# Fitting an antibody to a Mycoplasma DUF1934 protein

An arginine sits on a loop of this target, a positive charge with an aspartate and a glutamate close by in the sequence. Around it, strands and loops offer more acidic residues and several leucines and isoleucines. The target is a DUF1934 domain-containing protein from Mycoplasma, possibly just one domain of it, and the binder is an antibody Fv.

Target sequence: MQLEFKSIVLSNGNEFITQYTSSYTEDTEDEYIVLKFQDNKNKLQTIKISQNKVFIQDDLQLFELQYKKYCLIHYLVQNNHINFYTYLKQLLIDRNEIKIQYDLVDNLTNKTILASVEVNIKTN

Starting binder: VH: QVQLLQGGAGLLKPSETLSLTCAVYGGSINTFIWSWIRQPPGKGLEWIGEIRTSGSTNYNPSLESRISISVDTSKNQVFLRVRFVTAADTAVYFCSGSIVGLRRILAFYIWGQGTMVTVSS VL: DIVMTQSPLSLPVTPGEPASISCRSSQSRLDSDGKNDVVWYLQKPGQAPHLLIYLNSKRASGVPGRFSGSGSGTDFTLKISRVEVEDVGVYYCMQEHNYRLTFGQGTKLEIK

Modelled complex:
Amino acid sequence: MQLEFKSIVLSNGNEFITQYTSSYTEDTEDEYIVLKFQDNKNKLQTIKISQNKVFIQDDLQLFELQYKKYCLIHYLVQNNHINFYTYLKQLLIDRNEIKIQYDLVDNLTNKTILASVEVNIKTN
Amino acid sequence: QVQLLQGGAGLLKPSETLSLTCAVYGGSINTFIWSWIRQPPGKGLEWIGEIRTSGSTNYNPSLESRISISVDTSKNQVFLRVRFVTAADTAVYFCSGSIVGLRRILAFYIWGQGTMVTVSS
Amino acid sequence: DIVMTQSPLSLPVTPGEPASISCRSSQSRLDSDGKNDVVWYLQKPGQAPHLLIYLNSKRASGVPGRFSGSGSGTDFTLKISRVEVEDVGVYYCMQEHNYRLTFGQGTKLEIK
Repeated sequence: MQLEFKSIVLSNGNEFITQYTSSYTEDTEDEYIVLKFQDNKNKLQTIKISQNKVFIQDDLQLFELQYKKYCLIHYLVQNNHINFYTYLKQLLIDRNEIKIQYDLVDNLTNKTILASVEVNIKTN
Repeated sequence: QVQLLQGGAGLLKPSETLSLTCAVYGGSINTFIWSWIRQPPGKGLEWIGEIRTSGSTNYNPSLESRISISVDTSKNQVFLRVRFVTAADTAVYFCSGSIVGLRRILAFYIWGQGTMVTVSS
Repeated sequence: DIVMTQSPLSLPVTPGEPASISCRSSQSRLDSDGKNDVVWYLQKPGQAPHLLIYLNSKRASGVPGRFSGSGSGTDFTLKISRVEVEDVGVYYCMQEHNYRLTFGQGTKLEIK
């Protein structure tokens, strides 16, 4: 089974695109669809998707996304902790397509958008 | 937490059209396959039909000629219409949401509270 | 369409004792991947149904460990190892085939 992964990250006026095809597995855990696949650098990616939440995990970090809610993320970079918030704007699940749109936001006071991310996952 | 709040209902006369609503809170209407299930008083559950994000529907063949299911994404609501009702349509009607995955099994993870519909004689 | 037949339809039990509910499908539920896709619900009095077991044997979140599902092919069983008074209600099995869903008739579990 193959999926096509595409992400578009818009940050500071710049656009960064990642796109690849990978073998994947799909499982179900309660209300979650669980997708596991390797990215274009052979790192394991796990994406868990429910009606209002998305968890994106690699070997280093877990991102929690909640539909129209801010989620605090503690990100570790070279022994430094960086805090930011995710905000899930749109989550679409169709027969052979998943679309996830979210923002990364600096804090809850200013809510400055650090990046806007669109992830599209297609299967055949 | 995703919640479903049902509206509509009440007493209908034979031959009228039943119209029910299901409002979705705390989640995107675009992430579910939406289903309607009914239960006549003292009886079991009967699946009525479903609608997908694409707008595609699948209906119970026994009811198909009288049923329509639709969504309004701007209101985050799902609708059921049943035309030409009779006393046999008296039931509690539930809306329910499920995630099927890219190639997967339907399980009803989220249920509305149910709406009692009575069709008078 | 696949018919799901439950037995018994009425199940009086004494609290603390085990209970077993059977569901039989008219055709094999074993798909080409070797999986059984039977689902179980409990409808407590005055409530909407809620999910107990999916994929034949996986408990939904928050479902007590005393509930278990098993079976293969055409014969499926829901077991309650020690019935508690809050377990009363109607139990339904369900399946999906070709985007059509059918429920069993229900098994009413009640306290003797």

All structures and binding outcomes here are computational estimates, and none has been measured. Binder residues carry H: or L: for the heavy or light chain and are numbered sequentially along each. Residues without a prefix, such as that arginine, Arg95, belong to the target. Each mutant is compared with the parent sequence, the best design up to that point.

## The heavy-chain loops facing Glu26 and Gln51

Is it worth mutating H:Leu102 to Phe together with L:Asn56 to Thr?

Prediction: Probably not; binding is expected to fall. In the parent sequence, H:Leu102 of CDR-H3 rests against Glu26, Leu35, Ile98 and Thr123, and its backbone hydrogen-bonds to Glu26. L:Asn56 of CDR-L2 has no lasting contact. The mutant cannot be placed reliably on the target. A ring may crowd the leucine's niche, though either mutation could be responsible.

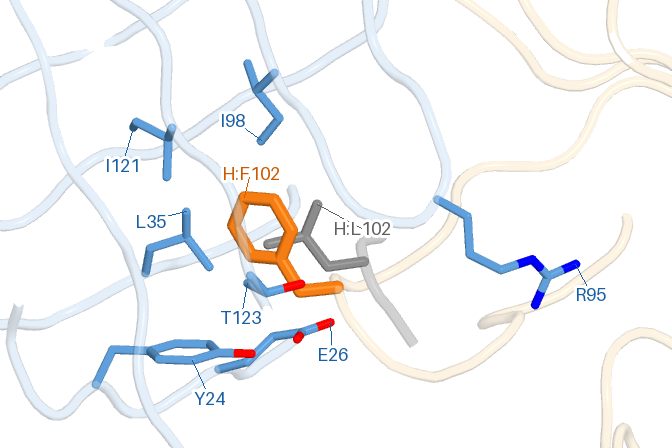
H:Leu102 to Phe near Glu26, Leu35, Ile98 and Thr123, with the old side chain gray, the new one orange and target residues blue. Throughout, dashed lines are the polar contacts of just the one model drawn; the description keeps to bonds found in a majority of the models.

A quick check on H:Ser28 to Leu: gain, loss or wash?

Prediction: Loss. This CDR-H1 serine lies against Tyr67 and hydrogen-bonds to the backbone of Leu91. Leucine is larger and has no hydroxyl to offer, which may be why no dependable complex emerges.

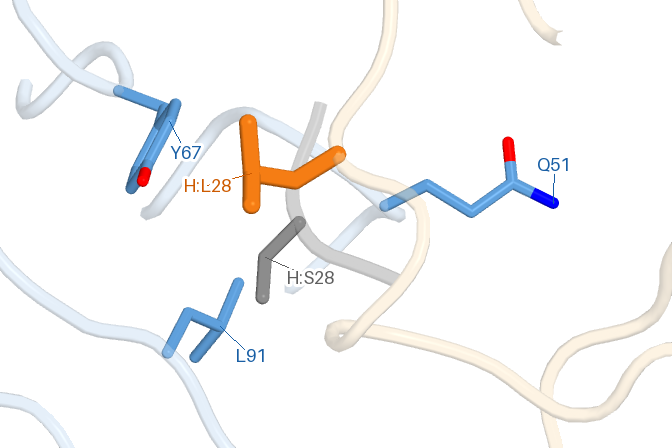
H:Ser28 to Leu beside Gln51, Tyr67 and Leu91.

Does H:Phe32 to Ile with H:Arg52 to Tyr strengthen or weaken binding?

Prediction: It should weaken it. H:Phe32 of CDR-H1 leans on Gln51, while H:Arg52 of CDR-H2 sits near the like charge of Arg95. Tyrosine removes that possible repulsion, but isoleucine gives up a flat ring. The mutant's placement is uncertain, and the two effects cannot be separated.

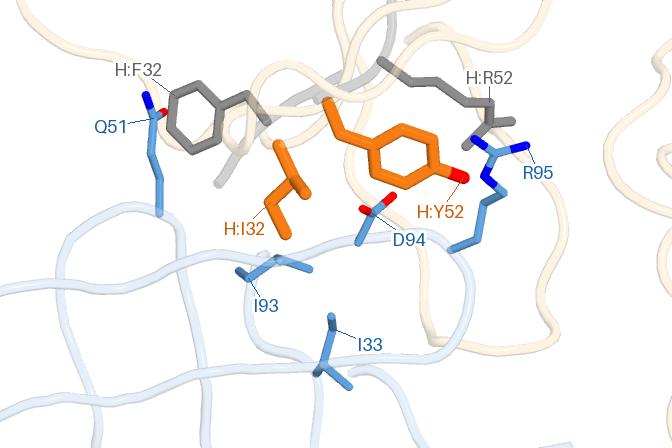
H:Arg52 to Tyr and H:Phe32 to Ile, with Gln51, Ile93, Asp94 and Arg95.

Should a mutant combining H:Gly27 to Met, H:Ser28 to Phe and H:Leu102 to Asn bind worse than the parent sequence?

Prediction: Yes, far worse. H:Gly27 only grazes Gln51, Asn52 and Tyr67. The mutant puts bulk at two small CDR-H1 positions and a polar amide against Leu35 and Ile98. Any of these could explain why it finds no convincing position.

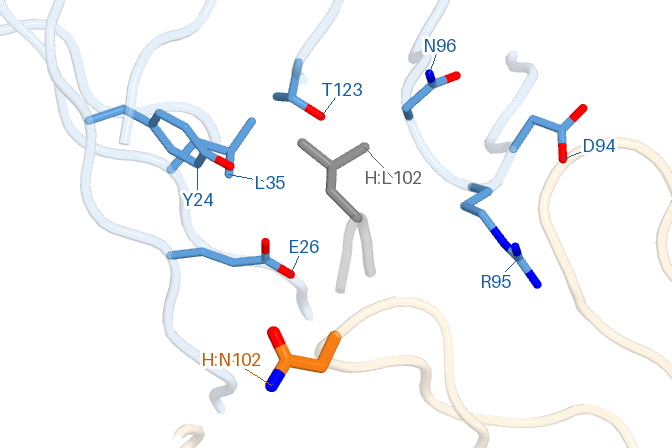
H:Leu102 to Asn, overlaid on the earlier design's pose, near Tyr24, Glu26, Leu35 and Thr123.

Is H:Phe32 to Tyr likely to harm binding?

Prediction: Yes, likely harmful. One added hydroxyl is enough to leave the complex poorly defined. The ring's contact with Gln51 does not explain this, though the spot may lack room or a partner for a polar tip.

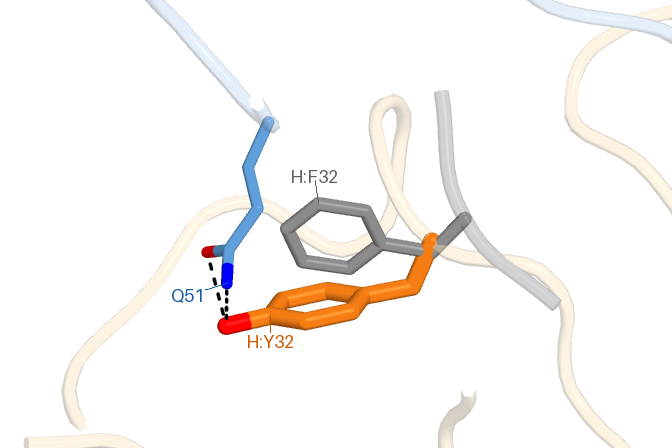
H:Phe32 to Tyr next to Gln51.

## CDR-H3 and the light chain

Should H:Phe108 to Leu be a priority when choosing binders to make?

Prediction: Yes; computed binding rises. Neither side chain makes steady contact with the target, so the effect is probably indirect, perhaps a resettling of CDR-H3. H:Arg103 now meets Glu26, and L:Lys35 gains a hydrogen bond to the Glu26 backbone and a salt bridge with Asp27. Meanwhile H:Val2 leaves Asn52, H:Tyr109 leaves Glu31, and H:Ser28 loses its bond to Leu91. This mutant becomes the parent sequence.

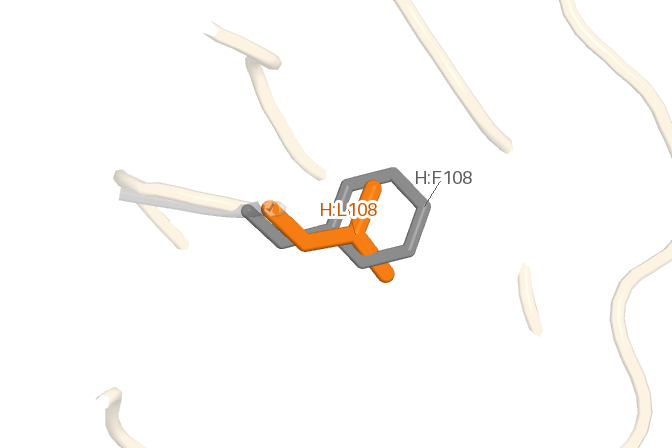
H:Phe108 to Leu, with the old binder overlaid on the new pose and no target residue near enough to draw.

What about H:Phe32 to His plus H:Leu102 to Ala: worth making?

Prediction: Probably not; a large drop is expected. H:Leu102 now nestles among Tyr24, Leu35, Asn96, Glu97, Ile98 and Thr123, with its backbone bonded to Glu26, Asn96 and Thr123. Alanine would leave much of that space empty, while histidine makes the ring against Gln51 more polar. Both are plausible reasons why no reliable complex forms.

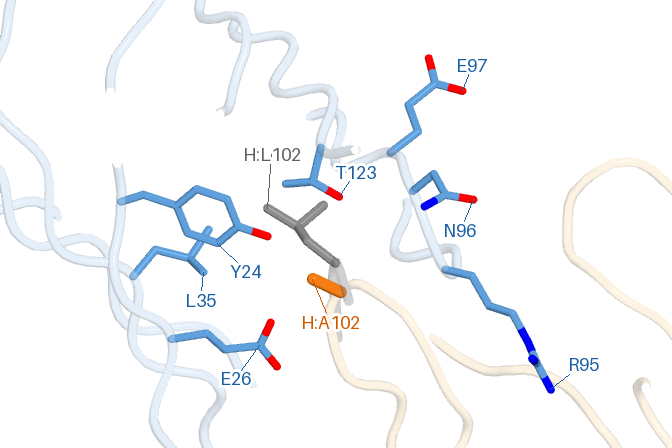
H:Leu102 to Ala among Tyr24, Glu26, Leu35, Asn96 and Thr123.

Is L:Tyr99 to Met a gain, a loss or a wash?

Prediction: A large loss. This CDR-L3 tyrosine lies against Arg95, and aromatic rings pair well with arginine's flat, charged end. Flexible methionine has no such face, which may be why the model can no longer settle the binder in place.

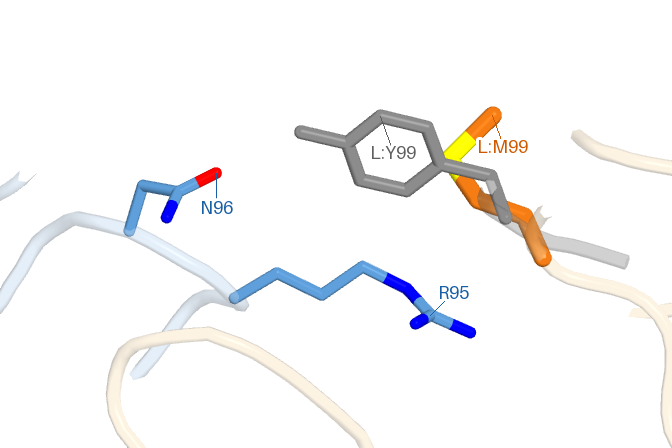
L:Tyr99 to Met beside Arg95 and Asn96.

Do H:Thr53 to Tyr, H:Leu102 to Tyr and H:Ile105 to Met together strengthen or weaken binding?

Prediction: They should weaken it greatly. H:Thr53 of CDR-H2 skims Leu92, Ile93 and Asp94, and H:Ile105 of CDR-H3 presses on Arg95. The mutant has no trustworthy pose. A ring at H:102 again accompanies a loss, suggesting limited room, but the other mutations may contribute.

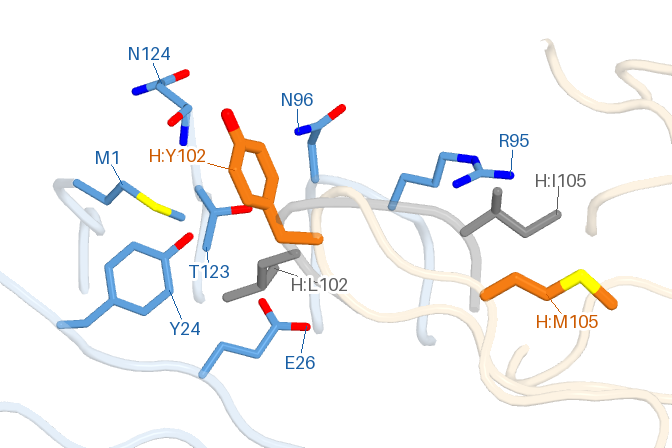
H:Leu102 to Tyr and H:Ile105 to Met, with Tyr24, Glu26, Arg95 and Thr123.

Should H:Arg103 to Glu with L:Tyr54 to Ala bind worse than the parent sequence?

Prediction: Yes, much worse. H:Arg103 of CDR-H3 touches Met1, Tyr24 and Glu26, and the framework residue L:Tyr54 covers Thr28. The mutant brings a negative charge toward Glu26 and strips away a ring. Either could account for its uncertain placement.

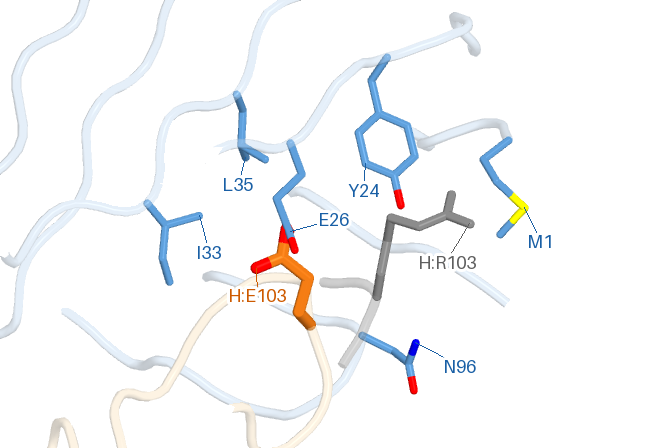
H:Arg103 to Glu, overlaid on the earlier design's pose, near Met1, Tyr24 and Glu26.

Is H:Gly101 to Asp likely to be harmful?

Prediction: Yes, likely very harmful. This CDR-H3 glycine brushes Glu26, Ile33, Asp94, Arg95 and Asn96. Aspartate adds bulk and negative charge between acidic neighbours, and may restrict the loop's backbone. No credible complex results.

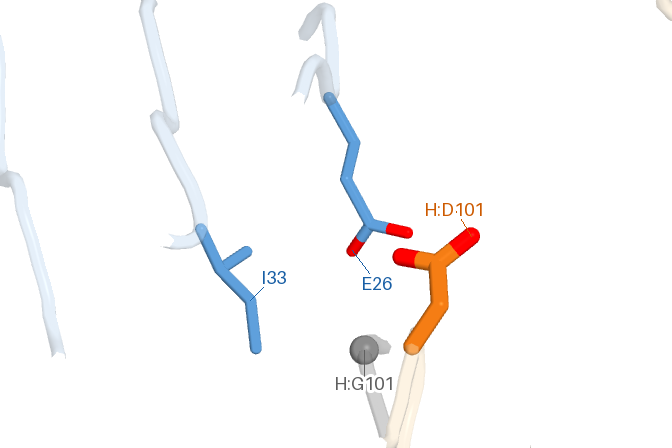
H:Gly101 to Asp near Glu26 and Ile33.

## CDR-H2 and the surrounding loops

Does the combination of H:Arg52 to Ser, H:Ser54 to Arg and H:Leu102 to Thr deserve priority?

Prediction: Yes; modelled binding improves. H:Arg52 pairs with Asp94 but also lies close to Arg95, whereas serine hydrogen-bonds to Asp94 without that repulsion. H:Ser54 hardly reaches Asp94, while arginine there forms salt bridges with Asp94 and Glu97. In effect, the positive charge moves to more acidic surroundings.

H:Thr102 keeps the backbone bonds and much of the packing, and its hydroxyl bonds to Tyr24 and Glu26. H:Val100 gains contact with Arg95, although the H:Arg103–Glu26, H:Leu106–Thr28 and L:Lys35–Asp27 contacts go. Credit belongs to the set, and all three mutations enter the parent sequence.

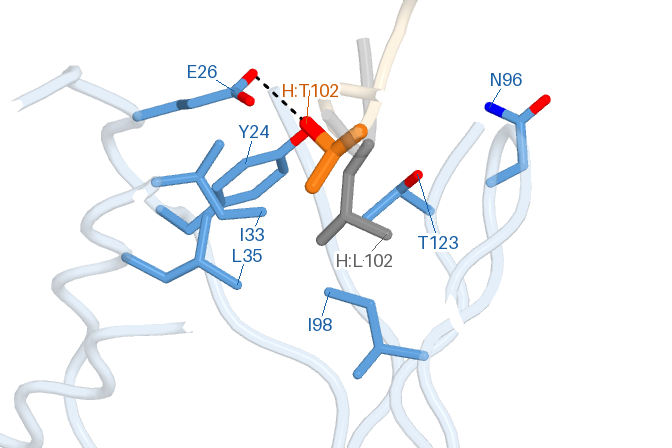
H:Leu102 to Thr among Tyr24, Glu26, Leu35, Asn96 and Thr123.

Are H:Ile99 to Leu, H:Gly101 to Ala and L:Lys58 to Arg worth making together?

Prediction: Probably not; binding is expected to decline. The two CDR-H3 positions keep much the same glancing contacts, but nearby H:Thr102 stops packing against Tyr24. In CDR-L2, L:Lys58 has a salt bridge with Asp27 and a hydrogen bond to Thr28, while arginine bonds only to the Thr28 backbone. The lost bridge is a plausible cause, though it is not isolated.

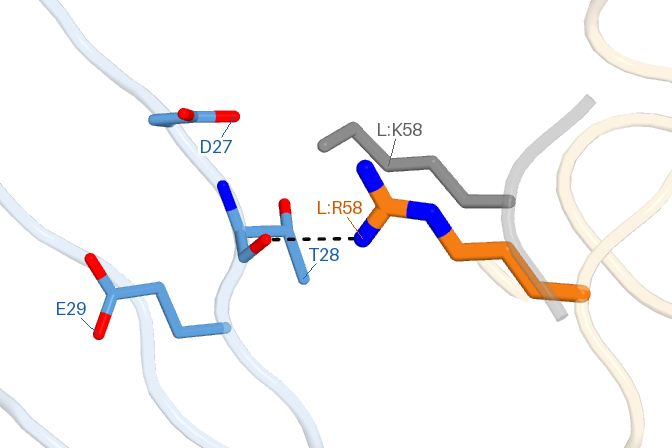
L:Lys58 to Arg beside Asp27, Thr28 and Glu29.

Gain, loss or wash for H:Phe32 to Val with H:Arg54 to Ser?

Prediction: Loss. Valine still touches Gln51, but serine trades the salt bridges with Asp94 and Glu97 for a hydrogen bond to Asp94. Backbone bonds from H:Asn30 to Ile93 and from H:Thr102 to Asn96 and Thr123 also disappear. New contacts from H:Val100 to Ile93, H:Tyr109 to Gln51 and L:Tyr99 to Asn96 apparently do not compensate.

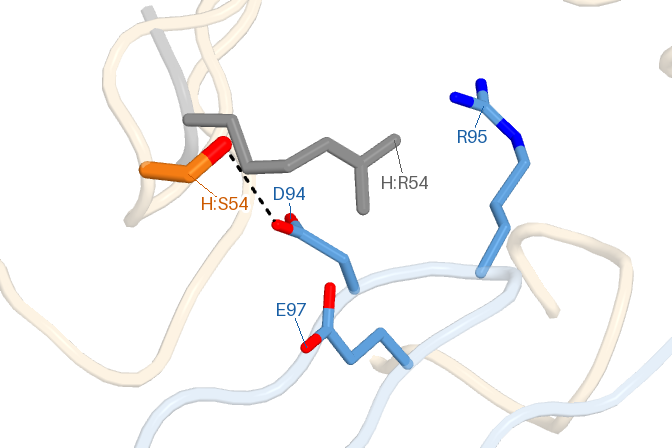
H:Arg54 to Ser near Asp94, Arg95 and Glu97.

Does H:Thr53 to Pro with H:Ile99 to Leu strengthen or weaken binding?

Prediction: It should strengthen it greatly. Threonine only skims Ile93 and Asp94, whereas proline sits against Leu92 and Asp94 and may stiffen CDR-H2. H:Leu99 exchanges a faint contact with Gln51 for packing on Glu31. H:Arg54 now reaches Leu92, though it also nears the positive Lys99, and H:Val100 meets Ile93. L:Tyr54 loses its bond to the Asp30 backbone.

The same leucine appeared in a losing mutant, so its value may depend on its company, and neither mutation is tested alone. Both are carried forward.

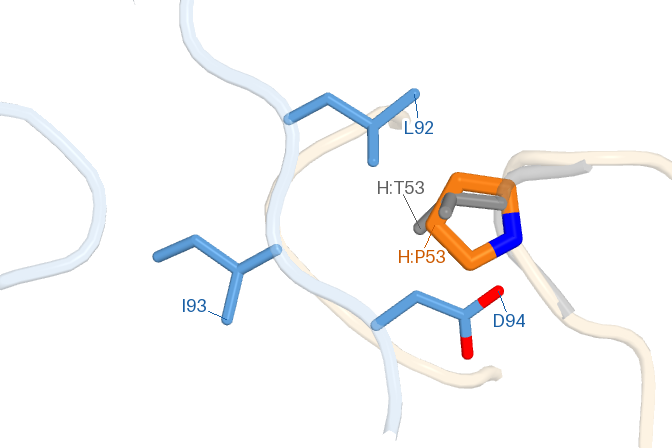
H:Thr53 to Pro against Leu92, Ile93 and Asp94.

## What the target asks of a binder

That last mutant is the best overall, with a confidently modelled interface and predicted binding far better than at the start. It carries H:Ser52, H:Pro53, H:Arg54, H:Leu99, H:Thr102 and H:Leu108.

Final binder: VH: QVQLLQGGAGLLKPSETLSLTCAVYGGSINTFIWSWIRQPPGKGLEWIGEISPRGSTNYNPSLESRISISVDTSKNQVFLRVRFVTAADTAVYFCSGSLVGTRRILALYIWGQGTMVTVSS VL: DIVMTQSPLSLPVTPGEPASISCRSSQSRLDSDGKNDVVWYLQKPGQAPHLLIYLNSKRASGVPGRFSGSGSGTDFTLKISRVEVEDVGVYYCMQEHNYRLTFGQGTKLEIK

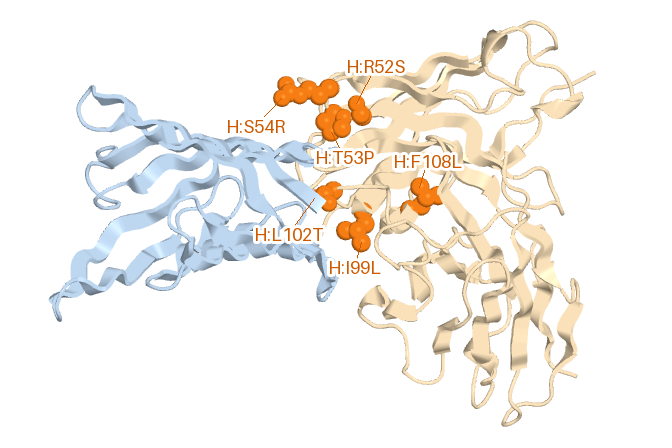
The final complex, with the target pale blue, the binder pale orange and side chains that differ from the start as orange spheres.

The predictions favor surrounding Arg95 with complementary groups: the ring of L:Tyr99, packing from H:Ile33, H:Val100 and H:Ile105, and salt bridges from H:Glu50 and L:Glu96. Along the neighbouring strand, they favor a small hydrogen-bonding residue at H:52 for Asp94, proline at H:53 against Leu92, and arginine at H:54 for Glu97.

In CDR-H3, the favored arrangement is glycine at H:101 followed by threonine, which combines modest bulk with hydrogen bonds to Tyr24 and Glu26. Leucine suits H:108, away from the target, and accompanies the gain at H:99. Elsewhere, keep serine at H:28, phenylalanine against Gln51 at H:32, tyrosine over Thr28 at L:54, and lysine facing Asp27 at L:58.

The predictions discourage acidic side chains near Glu26, bulk at H:28, and replacing the rings at H:32 or L:99. Aromatic residues, alanine and asparagine at H:102 also fare poorly, although each is seen only alongside other mutations.